Designing a minibinder for bacterial large ribosomal subunit protein bL27

The target is the bacterial large ribosomal subunit protein bL27: MAHTKSGAKAKQKTTRPGKRLGIKRGQGQGVIPGNIIVRQRGSQFHPGQGVKMGKDYTIFAVTSGTVNFLKRRGKKLVEVVS

The starting minibinder: GRRAKVERFIELAERGDDGRLSPAEQEAIVAESLALMRELRDFFRRALPELGIKVDDSEEELYAYMHMKLRNEDFKRKLLAAAQ

The predicted pose of the binder on its target:
């Protein structure tokens, strides 16, 4: 299970072995700006209020508060409620 | 100096990523991180564009983005080098 990079070209922007995808902070957990909430390979979760999504689809908090997962029009959303 | 402030900013981002922090600890980290960002304002305005980061966002959004980016070792190393 090594968390090593595959593909000898260091600094590739692709998803690599060893990145732990999934929910990093769950429902009701407190967060501060910059805390990562979801690591994902695509937009399985979409950003709502209080969060942003980076180029690698990571969803992170932009405000302090509590993580809330919800579903809207068939899409899974992540938000941070102050 | 500037490098020491950048080192502290990085330290706070790493400590802030601990999911076991109390609300008081979280508030303290946010407050100190924002204060450091204000002290480093001119440096960040010069250095961050060179690292591919726009400095047009609000102070809070930039802070959040910076704390997220500091999890990248290459970015952290480049930021510290620029703070020399």
């Amino acid at each position: 299970m090594a968390h090593t990079k595959s593909g000898a070209k260091a600094k590739q922007k692709t998803t690599r072995p060893g990145k732990r995808l999934g929910i990093k902070r769950g429902q009701g957990q407190g967060v501060i700006p910059g805390n990562i909430i979801v690591r994902q390979r695509g937009s399985q979760f979409h950003p709502g209020q209080g969060v942003k999504m980076g180029k690698d689809y990571t969803i992170f908090a932009v405000t302090s508060g509590t993580v809330n997962f919800l579903k809207r029009r068939g899409k899974k959303l992540v938000e941070v409620v102050s | 100096g500037r490098r020491a402030k950048v080192e502290r900013f990085i330290e706070l981002a790493e400590r802030g990523d601990d999911g076991r922090l109390s609300p008081a600890e979280q508030e303290a980290i946010v407050a100190e991180s924002l204060a450091l960002m204000r002290e480093l304002r001119d440096f960040f305005r010069r250095a961050l564009p060179e690292l591919g980061i726009k400095v047009d966002d609000s102070e809070e959004e930039l802070y959040a983005y910076m704390h997220m980016k500091l999890r990248n070792e290459d970015f952290k190393r480049k930021l510290l080098a620029a703070a020399q």

However plausible they look, the structures and binding effects described here are all computed predictions, not measurements.

Binder Gln26, in helix 2, rests against target Ile32. Is the Gln26→Tyr variant expected to keep, gain or lose binding? It is likely to lose a great deal, and no reliable bound arrangement emerges. The rigid aromatic ring may not fit where the slimmer glutamine lies. The starting design remains the incumbent, the best design so far and the basis for the next variant.

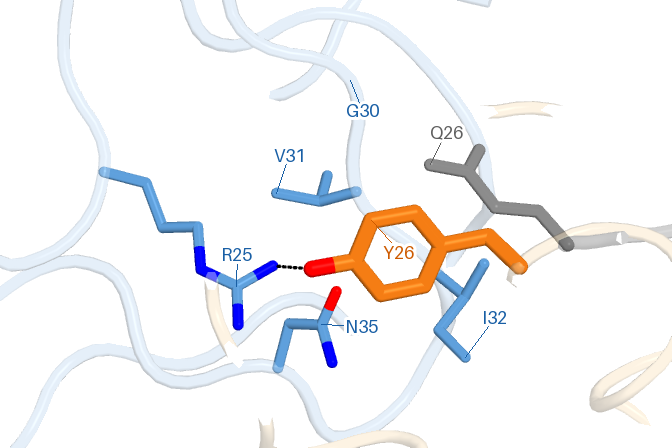
Gln26→Tyr near target Gly30, Val31 and Ile32, with the old side chain in gray, the new one in orange and target residues in blue. The close-ups each come from a single predicted structure, whose polar contacts are dashed; some don't hold up in repeat predictions, and the text doesn't count them.

Binder Val30 touches target Ile32, binder Ala64 meets target Pro33 and Val62, and the binder's loop residue Asp57 has no lasting contact. Is binding impaired by Val30→Glu, Asp57→Ser and Ala64→Thr together? Yes, the prediction is severe impairment, with no dependable placement on the target. A charge beside isoleucine or a branched side chain in alanine's small space could be responsible, but their effects cannot be separated.

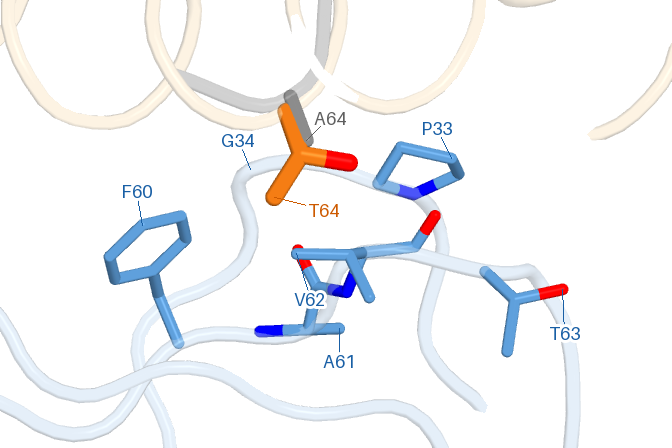
Ala64→Thr near target Pro33 and Val62, with the variant laid onto the earlier design's pose.

Gly19, in a binder loop, only grazes target Arg25 and Gln29. What does Gly19→Pro do to the strength of the complex? It is predicted to strengthen it greatly, and this variant becomes the incumbent. Proline makes equally faint contact, but binder Gln26 gains a hydrogen bond to the backbone of target Gly30, while binder Glu60 settles against target Pro33 and hydrogen-bonds to target Thr63. Binder Asp17 loses its salt bridge to target Arg25. Proline restricts the backbone, so it may hold the loop in a shape that seats the helices better.

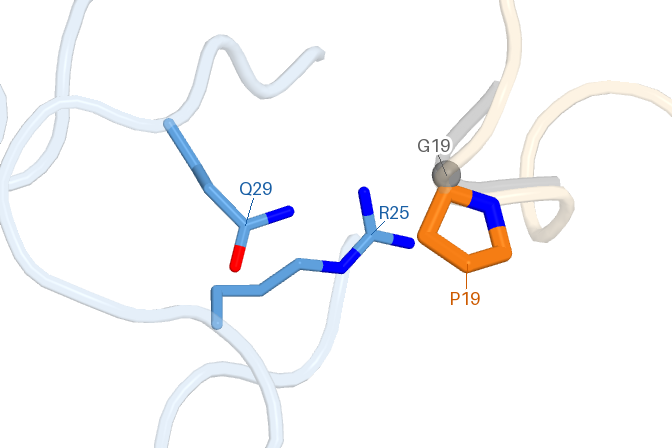
Gly19→Pro beside target Arg25 and Gln29.

Binder Met68, in helix 3, lies against target Gly34, Ile36 and Phe60. In which direction does Met68→Phe shift affinity? Upward; affinity likely rises, and Phe68 joins Pro19 in the incumbent. The ring keeps target Ile36 and Phe60 as partners and exchanges Gly34 for Thr58. A broad, rigid side chain probably covers this largely nonpolar patch better than flexible methionine.

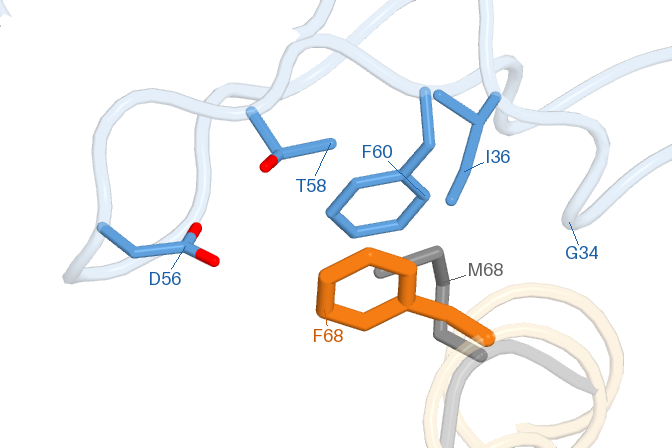
Met68→Phe among target Gly34, Ile36, Thr58 and Phe60.

With binder Phe68 now covering target Ile36, Thr58 and Phe60, should Phe68→Gly keep, gain or lose binding? A large loss is expected, and the binder has no convincing docked position. Glycine removes the whole side chain and is also poor at supporting a helix, so both the packing and the scaffold beneath it may suffer.

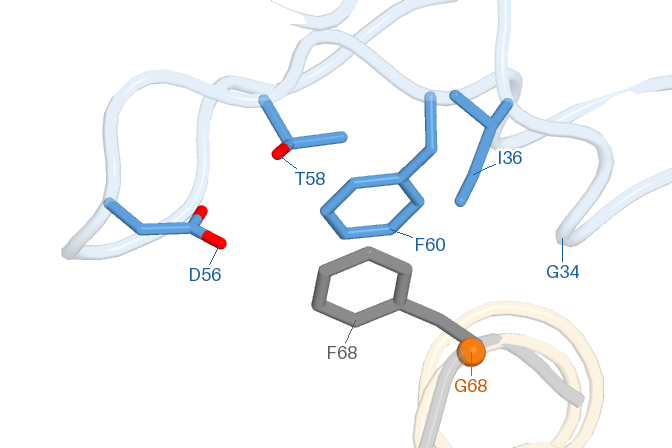
Phe68→Gly near target Ile36, Thr58 and Phe60, with the variant superimposed on the earlier design's pose.

Binder Asp17, in helix 1, hydrogen-bonds to target Asn35 and, through its backbone, to target Arg25. Is binding impaired by Asp17→Trp? Yes, predicted binding is far weaker. The backbone bond survives, but the bond to Asn35 disappears. New packing of binder Pro19 on target Arg25 and binder His67 on target Pro33 does not compensate. A small hydrogen-bond acceptor seems to suit the asparagine's amide better than a bulky ring does.

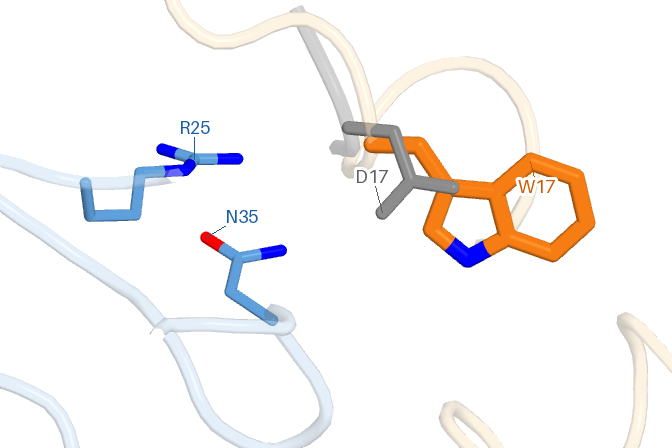
Asp17→Trp beside target Arg25 and Asn35.

Binder His67, in helix 3, nestles against target Ile32 and Gly34 and hydrogen-bonds to the backbone of target Pro33. What does His67→Gln do to the strength of the complex? It weakens the modelled complex sharply. Glutamine only brushes target Pro33 and Gly34. Binder Glu60 loses its packing against target Pro33 and Thr63, and binder Asp17 trades its bond to target Asn35 for a salt bridge with target Arg25. Although glutamine can form hydrogen bonds, it apparently cannot reproduce the fit of the flat ring against this target loop.

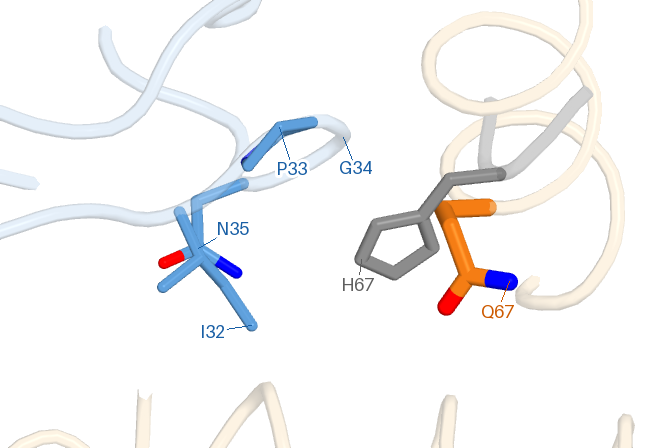
His67→Gln alongside target Ile32, Pro33, Gly34 and Asn35.

Binder Pro19 has only glancing contact with target Arg25 and Gln29. Which way does affinity move with Pro19→Gly, now that binder Phe68 is present? Downward; affinity likely drops, so proline stays. Glycine gains a backbone hydrogen bond to target Gln29, but its flexibility probably costs more than that bond returns. Both directions of this replacement suggest that a restrained loop helps.

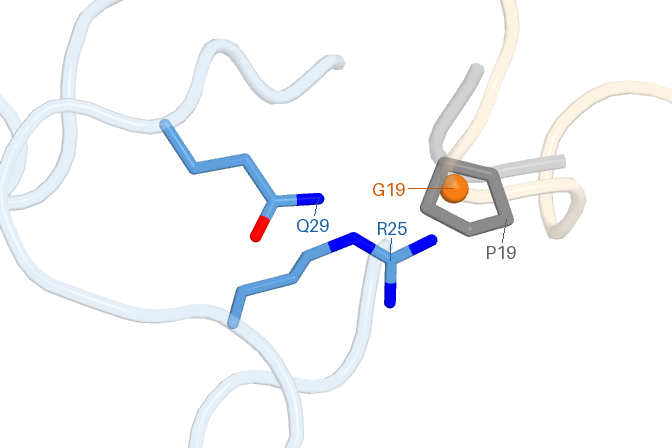
Pro19→Gly beside target Arg25 and Gln29.

Binder Glu61 forms a salt bridge with target Lys52, and binder Phe68 covers target Ile36, Thr58 and Phe60. Binder Arg71 hydrogen-bonds to the backbone of target Gly34 and touches target Ile36, though it lies near the like charge of target Arg39. Is a variant with Glu61→Arg, Phe68→Tyr and Arg71→Gln expected to keep, gain or lose binding? It is likely to lose binding.

Tyr68 retains the ring's contacts and adds a hydrogen bond to target Asp56. Gln71 still touches target Ile36 and removes the repulsion, but gives up the backbone bond, while Arg61 puts a positive charge beside target Lys52. The reversed charge and the lost bond may outweigh the gains, although no single replacement can be blamed.

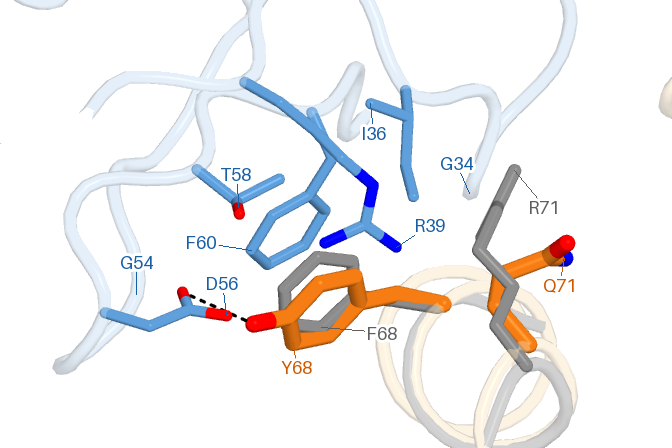
Phe68→Tyr and Arg71→Gln near target Gly34, Ile36, Arg39, Asp56 and Phe60, with the old binder laid onto the new pose.

Binder Gln26 touches target Ile32 and hydrogen-bonds to the backbone of target Gly30, whereas binder Pro23 and Leu51 have no regular target partner. Is binding impaired by Pro23→Lys, Gln26→Arg and Leu51→Ala? Not at all; it is predicted to be enhanced, and all three enter the incumbent. Arg26 lacks the hydrogen bond but stretches along target Gly30, Val31 and Ile32, and binder Tyr65 gains contact with target Phe60. Arginine's long, flexible chain may follow a surface that tyrosine could not. Lys23 and Ala51 make no steady contact, yet they could contribute through the fold, so the credit belongs to the set.

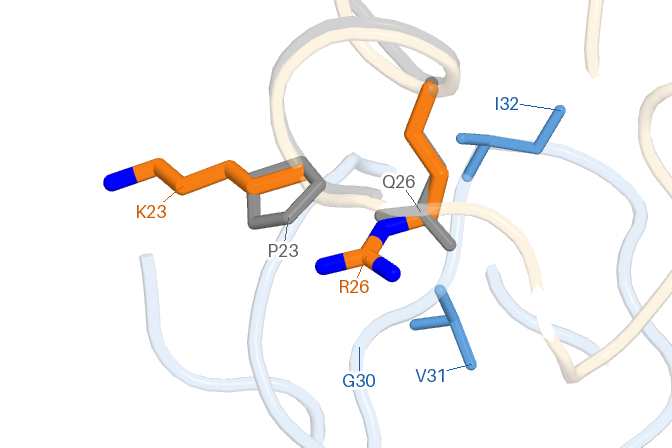
Gln26→Arg and Pro23→Lys, shown with target Gly30, Val31 and Ile32.

Binder Glu73, in helix 4, has no persistent contact with the target. What does Glu73→Pro do to the strength of the complex? Nothing notable is predicted, and the incumbent stands. Proline does not engage the target either. It often disrupts helices, but may be tolerated here because it sits near the start of one.

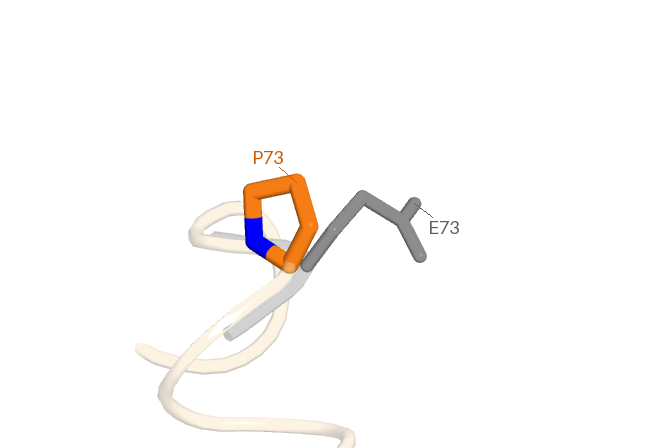
Glu73→Pro, with no target residue close enough to be drawn.

Binder Tyr63, in helix 3, leans on target Pro33, while Glu27 and Glu39 in binder helix 2 lack stable contacts. In which direction do Glu27→Arg, Glu39→Ala and Tyr63→Leu shift affinity? Downward, by prediction. Leu63 still meets Pro33, and the other two remain unengaged. However, binder His67 loses its packing against target Ile32 and Gly34, and binder Asp17 loses its bond to target Asn35. These indirect losses may explain the drop, despite new contacts from binder Asp17 and Pro19 to target Arg25.

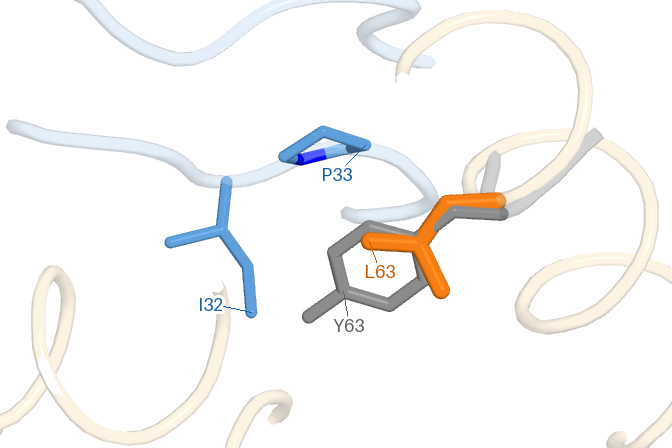
Tyr63→Leu beside target Ile32 and Pro33.

Binder Ala31, like Glu27 in the same helix, has no steady partner, and binder Tyr63 rests on target Pro33. Should Glu27→Arg, Ala31→Arg and Tyr63→Leu together keep, gain or lose binding? They are likely to lose it in part. Neither arginine engages the target, and leucine keeps the Pro33 contact, but binder His67 and Asp17 suffer the same losses as before. Suspicion falls on the two shared replacements, at positions 27 and 63.

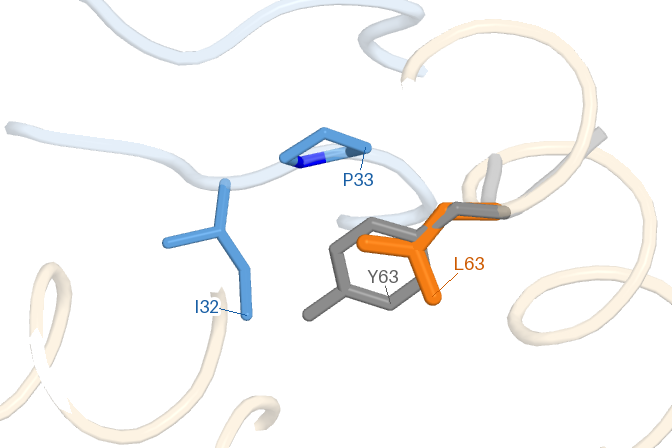
Tyr63→Leu in the variant that includes Ala31→Arg, shown with target Ile32 and Pro33.

Pro49 sits in a binder loop without any lasting target contact. Is binding impaired by Pro49→Ala? No, it is expected to be preserved, though with no clear gain the replacement is not carried forward. Alanine also finds no partner. This loop appears to depend less on proline than the one containing position 19.

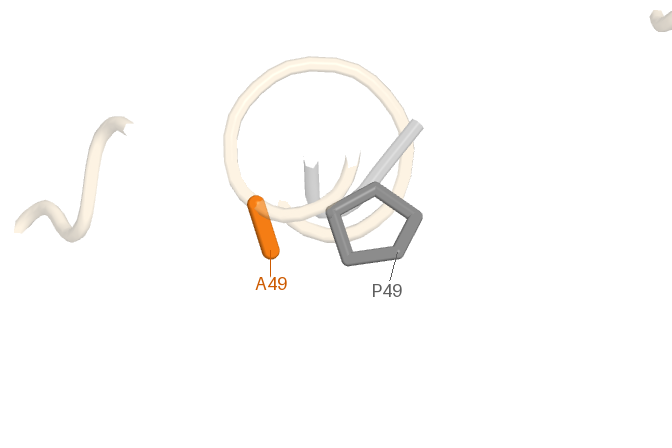
Pro49→Ala, with no target residue near enough to show.

What does Tyr63→Leu alone, at the binder position that leans on target Pro33, do to the strength of the complex? It weakens the predicted complex. Leucine still touches Pro33, yet binder His67 again loses its packing on target Ile32 and Gly34, and binder Asp17 its bond to target Asn35. This replacement is therefore enough to produce the losses seen in the two combinations. Aromatic rings stack well on proline, and tyrosine may thereby align the target loop with other binder residues.

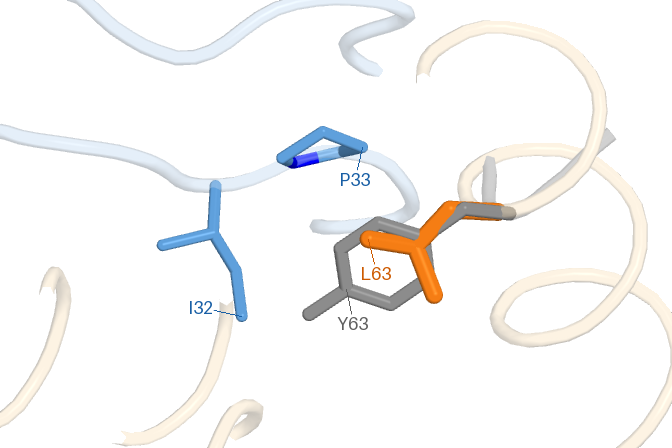
Tyr63→Leu as a single replacement, next to target Ile32 and Pro33.

Of binder Glu39, Tyr63 and Glu73, only the tyrosine steadily touches the target, at Pro33. Which way do Glu39→Ala, Tyr63→Leu and Glu73→Pro move affinity? It likely drops. Leu63 retains Pro33, Ala39 and Pro73 form no contacts that last, and the same His67 and Asp17 interactions vanish from the binder. The added replacements evidently do not make up for the missing tyrosine.

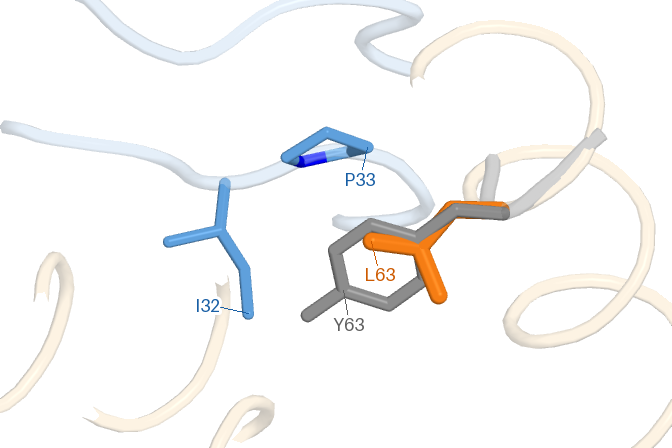
Tyr63→Leu in the variant that includes Glu73→Pro, shown with target Ile32 and Pro33.

Binder Gly16 makes a backbone hydrogen bond to target Asn35, binder Asp17 bonds to target Arg25 and Asn35, and binder Ala64 fits against target Pro33 and Val62. Is a variant with Gly16→Tyr, Asp17→Asn and Ala64→Glu expected to keep, gain or lose binding? A heavy loss is likely, and no trustworthy complex is obtained. Tyrosine may disturb a backbone shape that suits glycine, and glutamate may force bulk and charge into a nonpolar space. Both variants that enlarge Ala64 fare very poorly, but neither isolates it.

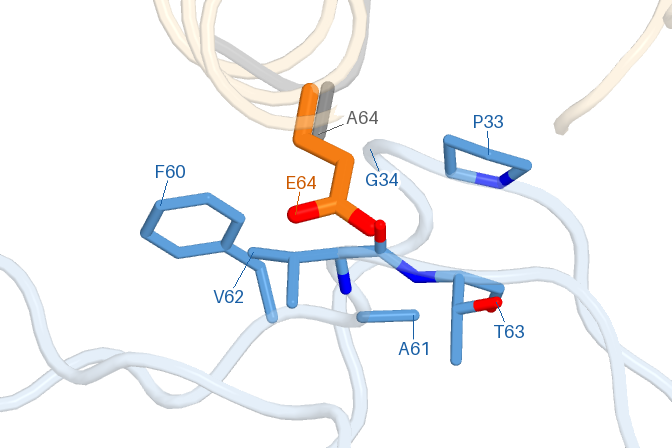
Ala64→Glu near target Pro33 and Val62, with the variant overlaid on the earlier design's pose.

Binder Arg26 runs along target Gly30, Val31 and Ile32. Is binding impaired by Arg26→Pro? Yes, computed binding is impaired. Proline only skims Ile32. It is probably too short to cover this stretch of the target, and it may also strain helix 2.

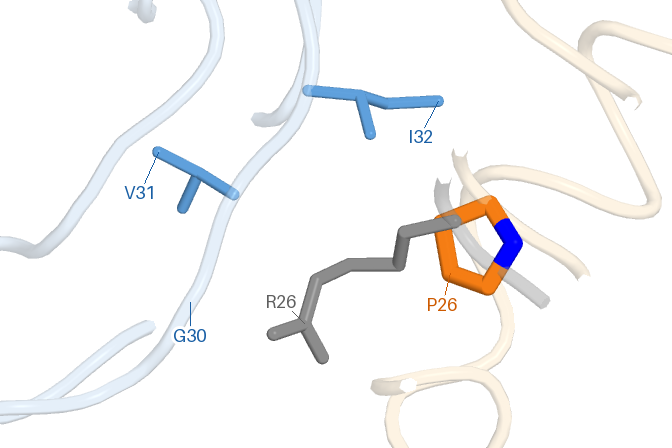
Arg26→Pro beside target Gly30, Val31 and Ile32.

Binder Ala31, in helix 2, has no consistent contact with the target. What does Ala31→Arg alone do to the strength of the complex? Nothing notable in the prediction, so the incumbent is retained. Arginine gains no steady partner, which suggests that this position faces away from the interface.

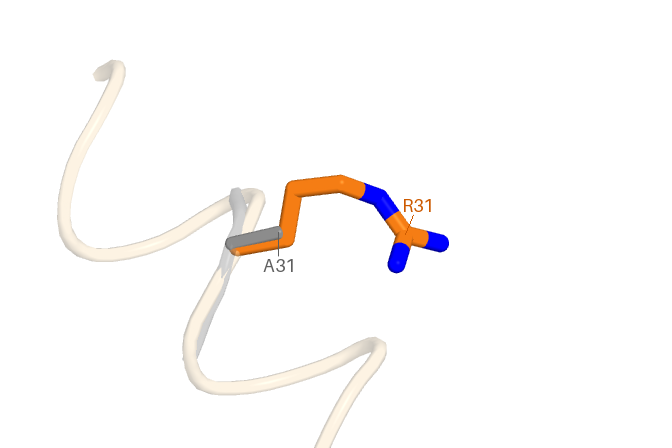
Ala31→Arg, with no target residue within drawing range.

The best design overall carries Gly19→Pro, Pro23→Lys, Gln26→Arg, Leu51→Ala and Met68→Phe. It is predicted to bind far better than the starting design, and its interface is modelled with confidence.

Its sequence: GRRAKVERFIELAERGDDPRLSKAEREAIVAESLALMRELRDFFRRALPEAGIKVDDSEEELYAYMHFKLRNEDFKRKLLAAAQ

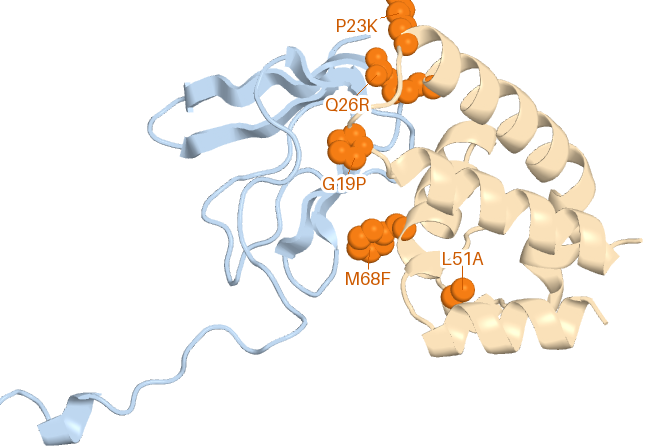
The whole final complex, with the target in pale blue, the binder in pale orange and side chains that differ from the start as orange spheres.

The predictions favor a binder that follows the target's stretch from Gly30 to Ile36 and covers the neighboring patch around Phe60. Binder helix 3 carries most of this interface. It does best with phenylalanine at 68 over target Ile36, Thr58 and Phe60, histidine at 67 against target Ile32 to Gly34, and tyrosine at 63 on target Pro33. Binder Glu60 adds a hydrogen bond to target Thr63, and binder Tyr65 lies against target Lys52 and Phe60. A small Ala64, a nonpolar Val30 and a hydrogen-bonding Arg71 also look worth keeping in the binder, although they are changed only in combinations. Elsewhere in the binder, the predictions favor Gly16 and Asp17 bonding to target Asn35, proline in the loop at 19, and a long, flexible side chain at 26.

They disfavor tryptophan at binder position 17, glycine at 19 or 68, tyrosine or proline at 26, and the loss of the ring at 63 or 67. With less certainty, they also disfavor negative charge at 30 or 64 and positive charge facing target Lys52. Single replacements at binder positions 31, 49 and 73 make little predicted difference. Overall, close packing and a well-held backbone appear to count for more than any one added hydrogen bond or salt bridge.